Design review of a minibinder against a Vibrio PssE/Cps14G family glycosyltransferase

The target was a PssE/Cps14G family polysaccharide biosynthesis glycosyltransferase from Vibrio, or possibly one domain of it.

Target sequence: MNIFVTVGTTPFNSLVKFVDGISNQKYDIKMQISNGTYKPENHSFFSFDKDIDKYYHDADVILTHAGAGSIYKLLEMNKKIIVFPNTDRQDLHQFDIARYVYINNYGLLGSLHKSLDLQIIKSYKAIFSQYRKVRFSASDVIEALKNG

Starting binder, 74 residues: FNLSDKELLELIVKFFEKGIKSDEFSEEDKELFREAIEVIKATPDDPEAVRRLKERMKKNMDDYIFEMRAFLEN

Modelled complex:
């Protein structure tokens, strides 16, 4: 099972450390860690790669921070995701994004305090809804504010 | 998502400002983005106008906020 971990542009040392503690030879784990200070001892990692889409494409499951840009991209690619709001920061936006994902059944919510069975996410296809893109219109803004 | 009227309008302005700089949009689209920004700036304390905008967004509000935030993070 190919597993990719991505934290975006802001360090998430506690997630990286949590995943580095997973010892299972059935998993191939790669991590994008930003400029985080915790360096994985047991799995390959990198800080940034402009070609990150190849890691998204190759992964069976993606463990991701709750950044809107990352999640939007992964949902657009129909990837299976487990979302971890970045608890190393007091950022309510990540909690709101994680809640949005959960309420719409777009992915699983992860916890750093619970053992995670990654085999369950691989078999979950009947539970999760496919993301549907909705586009915001400049004309609607102009009409609503000017004319009603 | 729990945005005040001010926060919502600020998000929309940021979204259009980034759209103007993006190669993804035609010059016709970018002209609409510029007009929308000017209209928002001209109505900063018009609660009825903001109410009409919210009514148009209505049941898609969370989807629009998510998509705008995602675009701004790219």
């Amino acid at each position: 099972m190919n597993i990719f971990v991505t934290v975006g542009t802001t360090p998430f040392n506690s997630l990286v450390k949590f995943v580095d503690g997973i010892s299972n030879q059935k998993y191939d784990i790669k991590m994008q860690i930003s400029n985080g200070t915790y360096k994985p001892e047991n799995h390959s990692f990198f800080s940034f790669d402009k070609d990150i889409d190849k890691y998204y494409h190759d992964a069976d499951v993606i463990l991701t921070h709750a950044g809107a840009g990352s999640i939007y991209k992964l949902l657009e690619m129909n990837k299976k995701i487990i979302v971890f709001p970045n608890t190393d920061r007091q950022d309510l936006h990540q909690f709101d994004i994680a809640r949005y994902v959960y309420i719409n059944n777009y992915g699983l919510l992860g916890s750093l305090h619970k053992s995670l069975d990654l085999q369950i996410i691989k078999s979950y296809k009947a539970i999760f809804s496919q993301y549907r893109k909705v586009r915001f219109s400049a004309s609607d803004v102009i009409e609503a504010l000017k004319n009603g | 998502f729990n945005l005040s009227d001010k926060e919502l309008l600020e998000l929309i302005v940021k979204f259009f400002e980034k759209g103007i700089k993006s190669d993804e949009f035609s010059e016709e689209d970018k002209e609409l983005f510029r007009e929308a920004i000017e209209v928002i700036k001209a109505t900063p304390d018009d609660p009825e106008a903001v109410r009409r905008l919210k009514e148009r967004m209505k049941k898609n509000m969370d989807d629009y906020i998510f998509e705008m935030r995602a675009f701004l993070e790219n």

The site took in the target's loop from Y131 to F136, the following helix bearing V141, I142 and L145, and a helical surface that included Y72, H93, I97 and Y100. The binder's first three helices lay against the loop and the helix after it, while its fourth reached from the loop across the helical surface. All structures and outcomes here were computed, and none was measured.

1. With M68F and R69Y made in the starting binder, predicted binding went up. Both sat in helix 4. Phenylalanine lay against target F136 as methionine had, while tyrosine stayed against target H93 but gave up arginine's hydrogen bond to it. Each placed a ring beside a target ring, which may have improved packing, though this step could not divide the credit. Both were carried forward.

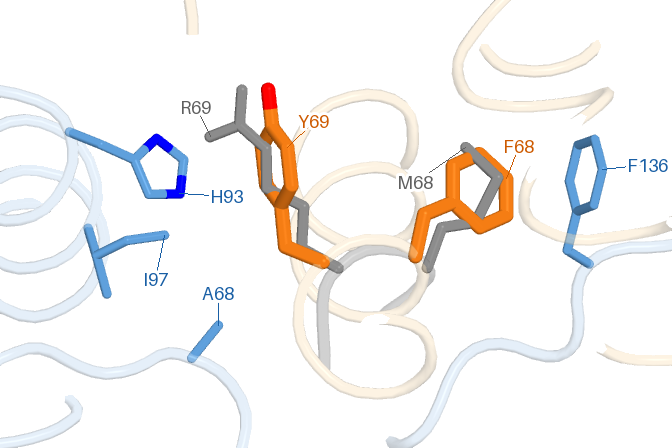
Binder M68F and R69Y are shown with old side chains in gray, new ones in orange, and target A68, H93, I97 and F136 in blue. Each close-up shows one of several predicted models, with close polar atoms joined by dashes; only those that persist from model to model count as bonds in the text.

2. The F1W variant, set against the best design so far, was predicted to bind about equally well. At the binder's N-terminus, either ring rested on target D96, I97 and Y100. Elsewhere, binder R52 lost contact with target N147, and binder F66 with target I97. The larger ring found no new partner, and F1 stayed.

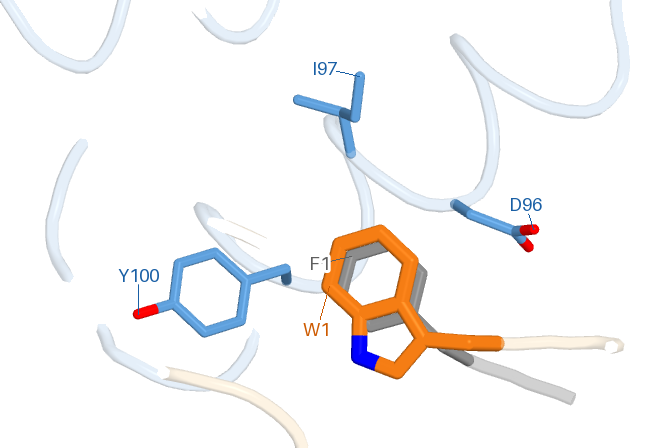
Binder F1W is shown with target D96, I97 and Y100.

3. Under F66Y, modelled binding was impaired. The helix 4 phenylalanine had nestled among target A68, I71, Y72, I97, Y100 and Y131. Tyrosine added a hydrogen bond to the backbone of target Y72 but no longer reached I71. That bond may not have repaid the cost of fitting a hydroxyl into a largely nonpolar pocket, and F66 was retained.

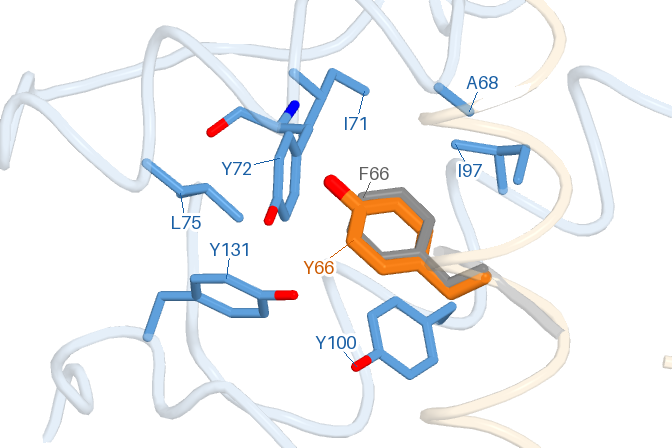
Binder F66Y is shown among target A68, I71, Y72, L75, I97, Y100 and Y131.

4. The pairing of D62S and F68H was computed to reduce affinity sharply. In helix 4, D62 had touched target Y100 and F68 had touched target F136. The variant could not be placed reliably on the target, so there were no new contacts to interpret. The more polar histidine may have suited F136 poorly, but either substitution could have been responsible. Neither was kept.

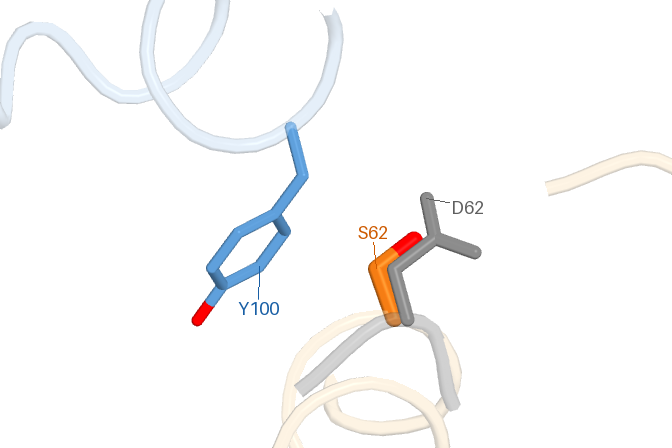
Binder D62S is shown with target Y100.

5. Following D62V, predicted binding was reduced. Valine still met target Y100, as aspartate had, but binder F1 lost its contact with that tyrosine. Aspartate often stabilizes the first turn of a helix, and a branched, nonpolar replacement may have shifted the start of helix 4. D62 stayed.

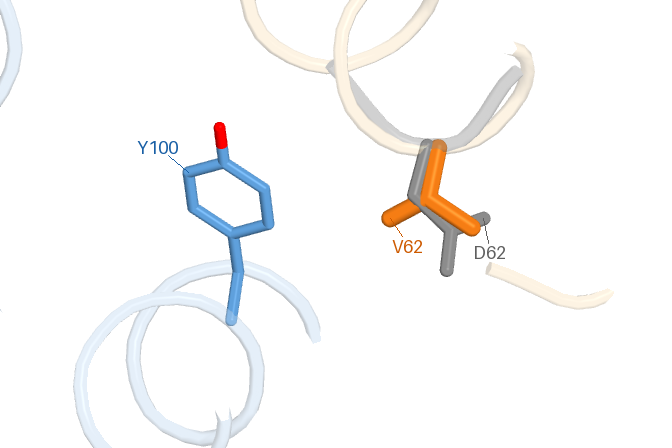
Binder D62V is shown beside target Y100.

6. Taken alone, Y69P was expected to bind far less tightly than the best design so far. Tyrosine had leaned on target H93, whereas the proline variant had no dependable bound arrangement. Proline lacks the backbone amide hydrogen that both arginine and tyrosine offer a helix, so it probably distorted helix 4. Y69 was retained.

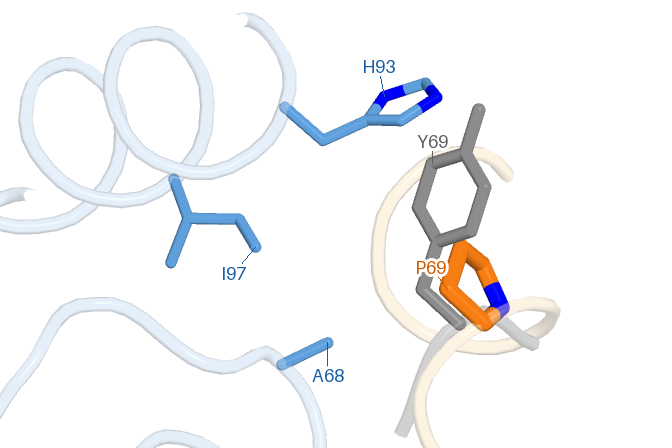
Binder Y69P is shown with target A68, H93 and I97.

7. With E67Q made in helix 4, computed binding went up. Glutamine kept glutamate's hydrogen bonds to target Y131 and the backbone of V134, and its packing moved from target Y72 to K133 and V134. A neutral amide costs less to bury than a carboxylate and can donate as well as accept hydrogen bonds, which may have suited this loop. Q67 was carried forward.

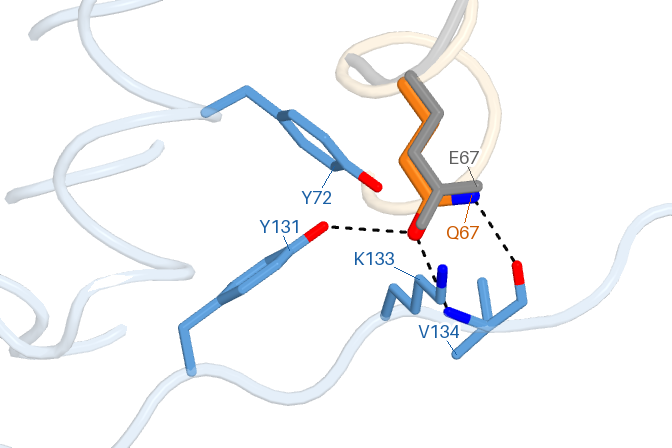
Binder E67Q is shown with target Y72, Y131, K133 and V134.

8. The F68M variant, set against the best design so far, was a weaker binder in the prediction. The restored methionine still touched target F136, but binder N60 lost contact with target V134, and binder Q67 lost its hydrogen bond to target Y131. This reversal isolated position 68 and suggested that the rigid ring helped seat the binder along the target loop. F68 stayed.

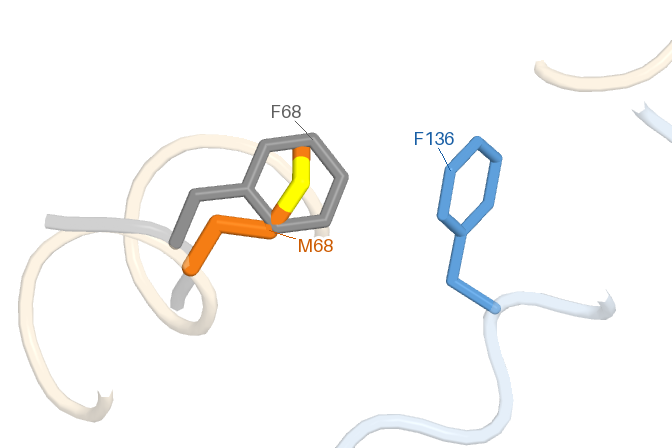
Binder F68M is shown beside target F136.

9. Under F16Y and L32V together, predicted binding was severely impaired. In helix 1, tyrosine kept phenylalanine's contacts with target A138 and V141 but lost F136, as did binder I12 and F15. In helix 2, valine settled against target A138, where leucine had only grazed A138, S139 and I142. The hydroxyl may have disrupted the nonpolar cluster around target F136, although the two substitutions were not separated. Both were dropped.

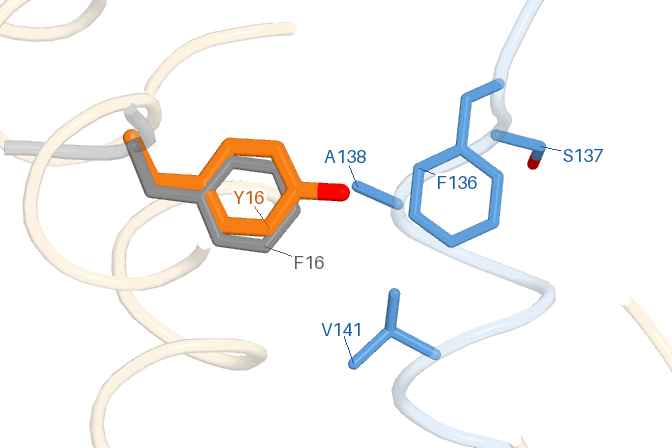
Binder F16Y is shown with target F136, S137, A138 and V141.

10. For the modelled complex, N60F was a strongly affinity-reducing change. Asparagine, in the loop before helix 4, had touched target V134, while phenylalanine reached F136 and V141 instead. Binder I12, I40 and A49 lost their respective contacts with target F136, V141 and L145. The ring seemed to crowd an already occupied surface, so its new contacts came at the expense of others. N60 stayed.

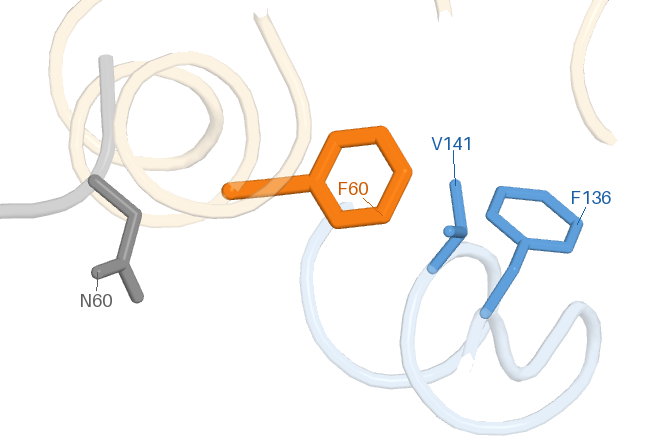
Binder N60F is shown with target F136 and V141, with the old binder laid onto the new pose.

11. Following F1W, now in a binder carrying Q67, predicted binding was enhanced. Tryptophan again covered the same target residues as phenylalanine: D96, I97 and Y100. The contact losses seen in step 2 did not recur. The broader ring may have covered this patch more fully, but its contacts did not explain why it helped only now. W1 was carried forward.

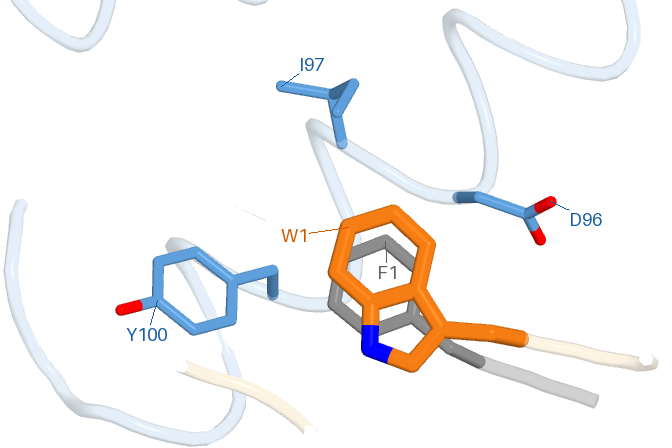
Binder F1W is shown beside target D96, I97 and Y100.

12. Taken alone, V39E was expected to bind less tightly than the best design so far. The helix 2 valine had rested on target L145, and glutamate extended to I142 and K146 as well. No salt bridge to that lysine appeared, so the wider reach probably left an uncompensated charge beside nonpolar side chains. V39 was retained.

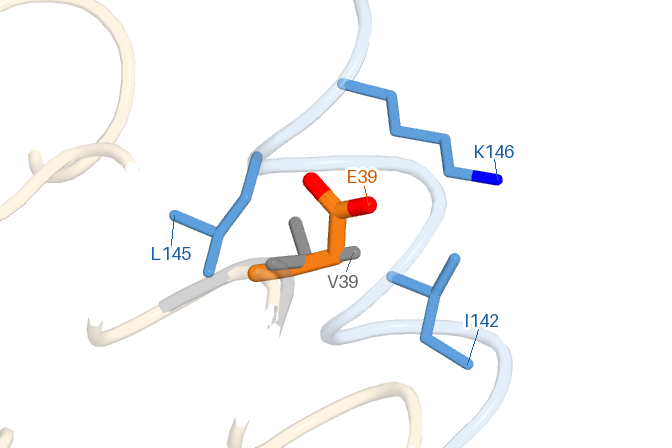
Binder V39E is shown with target I142, L145 and K146.

13. With D46N made in the binder, predicted binding stayed about level. Neither aspartate nor asparagine, in the loop between helices 2 and 3, made lasting contact with the target. Binder R52 gained a contact with target G148 to no evident benefit, and the substitution was not adopted at this step.

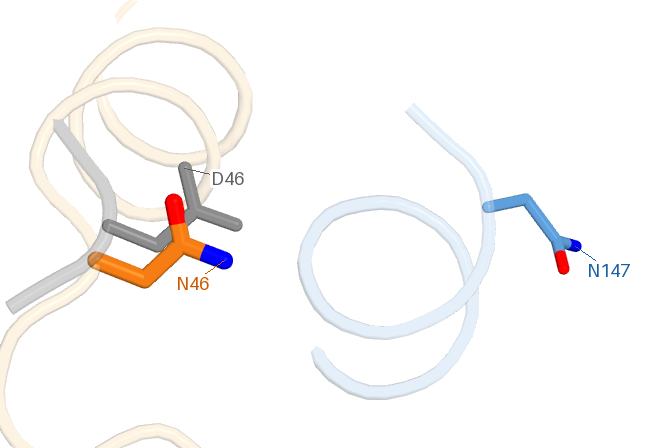
Binder D46N is shown with target N147.

14. The variant combining P44K and D46N, set against the best design so far, was computed to be a stronger binder. Neither loop position consistently touched the target before or after. Nearby, binder T43 gained contact with target L145, while binder R52 formed a hydrogen bond to the L145 backbone and shifted its packing from target A144 to G148. Binder A36 lost target V141, and binder R56 lost a salt bridge to target D140. Since D46N alone had been neutral, replacing proline may have let the loop settle differently, with or without help from asparagine. Both were carried forward.

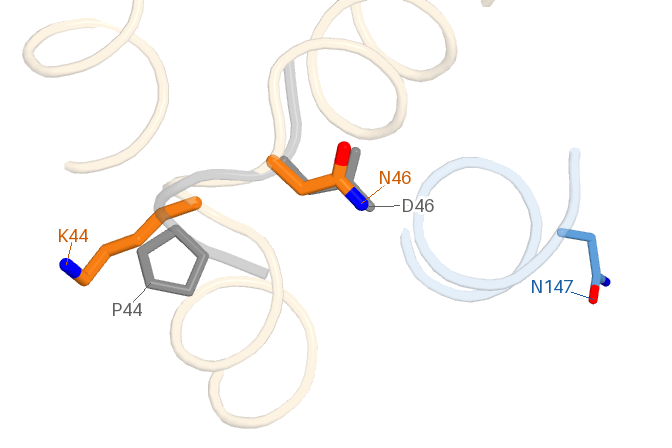
Binder P44K and D46N are shown with target N147.

15. Under L53G and R56Q, both in helix 3, modelled binding was greatly impaired. Leucine had fitted against target V141, A144 and L145, whereas glycine scarcely reached the latter two. Glutamine kept contact with target A144 but lost arginine's salt bridge to E143. Binder D63 gained hydrogen bonds to the target loop, yet packing was lost elsewhere. A cavity, a less stable helix and the missing charge pair could each have contributed. Neither substitution was kept.

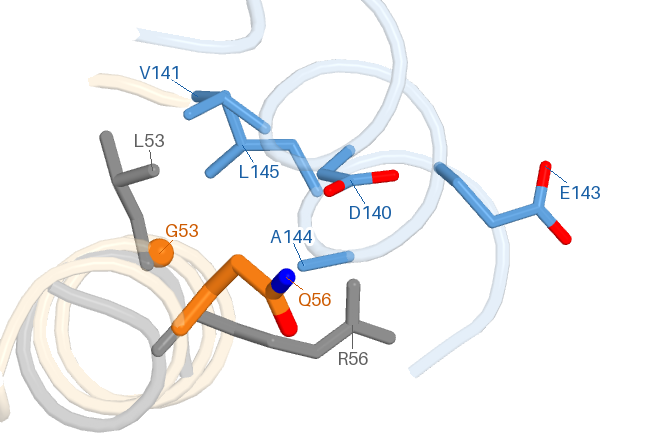
Binder L53G and R56Q are shown with target D140, V141, E143, A144 and L145.

16. The pairing of F16Y and F68M was predicted to reduce affinity. Both phenylalanines had touched target F136. Tyrosine retained only target A138 and V141, methionine made no persistent contact, and binder I12 and F15 also came away from F136. This echoed step 9, but F68M had already been unfavorable alone, so the tyrosine's share remained uncertain. Both were dropped.

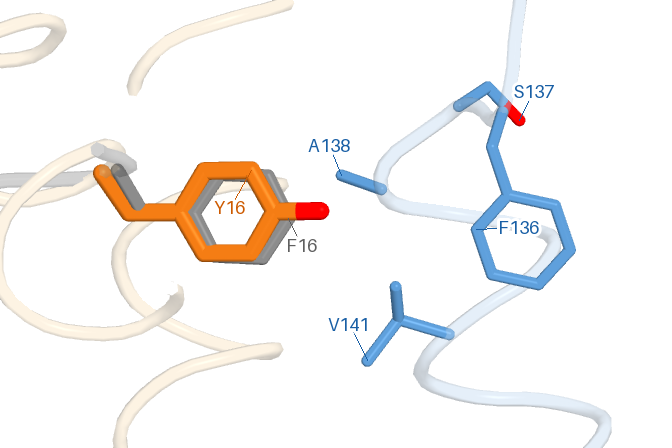
Binder F16Y is shown beside target F136, S137, A138 and V141.

The best design overall came from step 14 and carried F1W, P44K, D46N, E67Q, M68F and R69Y. It was predicted to bind far better than the starting binder, and its interface was modelled with confidence.

Final sequence: WNLSDKELLELIVKFFEKGIKSDEFSEEDKELFREAIEVIKATKDNPEAVRRLKERMKKNMDDYIFQFYAFLEN

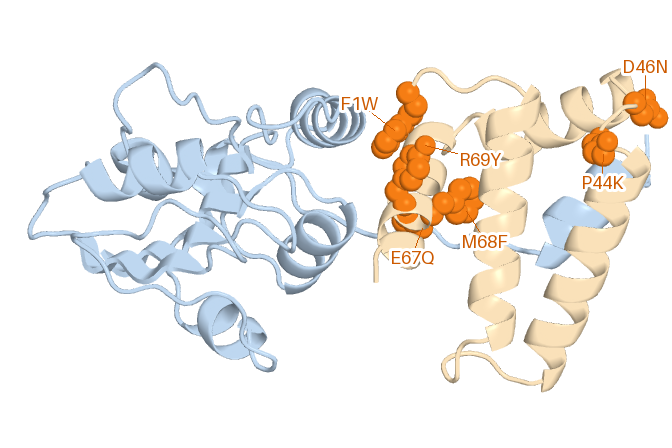
The whole final complex is shown with the target in pale blue, the binder in pale orange, and side chains that differ from the start as orange spheres.

The predictions favored a binder that surrounded target F136 with nonpolar and aromatic side chains, supplied by I12, F15, F16, M57, Y64 and F68, with phenylalanine preferred to methionine at 68. Along helix 4, they favored aspartate at 62, phenylalanine at 66 in the pocket around target Y72 and I97, and glutamine at 67 for hydrogen bonding to the target loop. Binder Y69 lay against target H93, though its own benefit was never isolated. Binder V39, I40 and L53 gave the target's last helix a nonpolar partner, flanked by salt bridges from binder E35 and R56. Tryptophan at binder position 1 helped only once Q67 was present, and K44 with N46 appeared to help indirectly.

The predictions went against a hydroxyl at binder position 66, a negative charge at 39, a bulky ring at 60, valine at 62 and proline at 69. With less certainty, because they appeared only in paired substitutions, they also disfavored more polar rings at 16 and 68 and the loss of leucine at 53 or arginine at 56.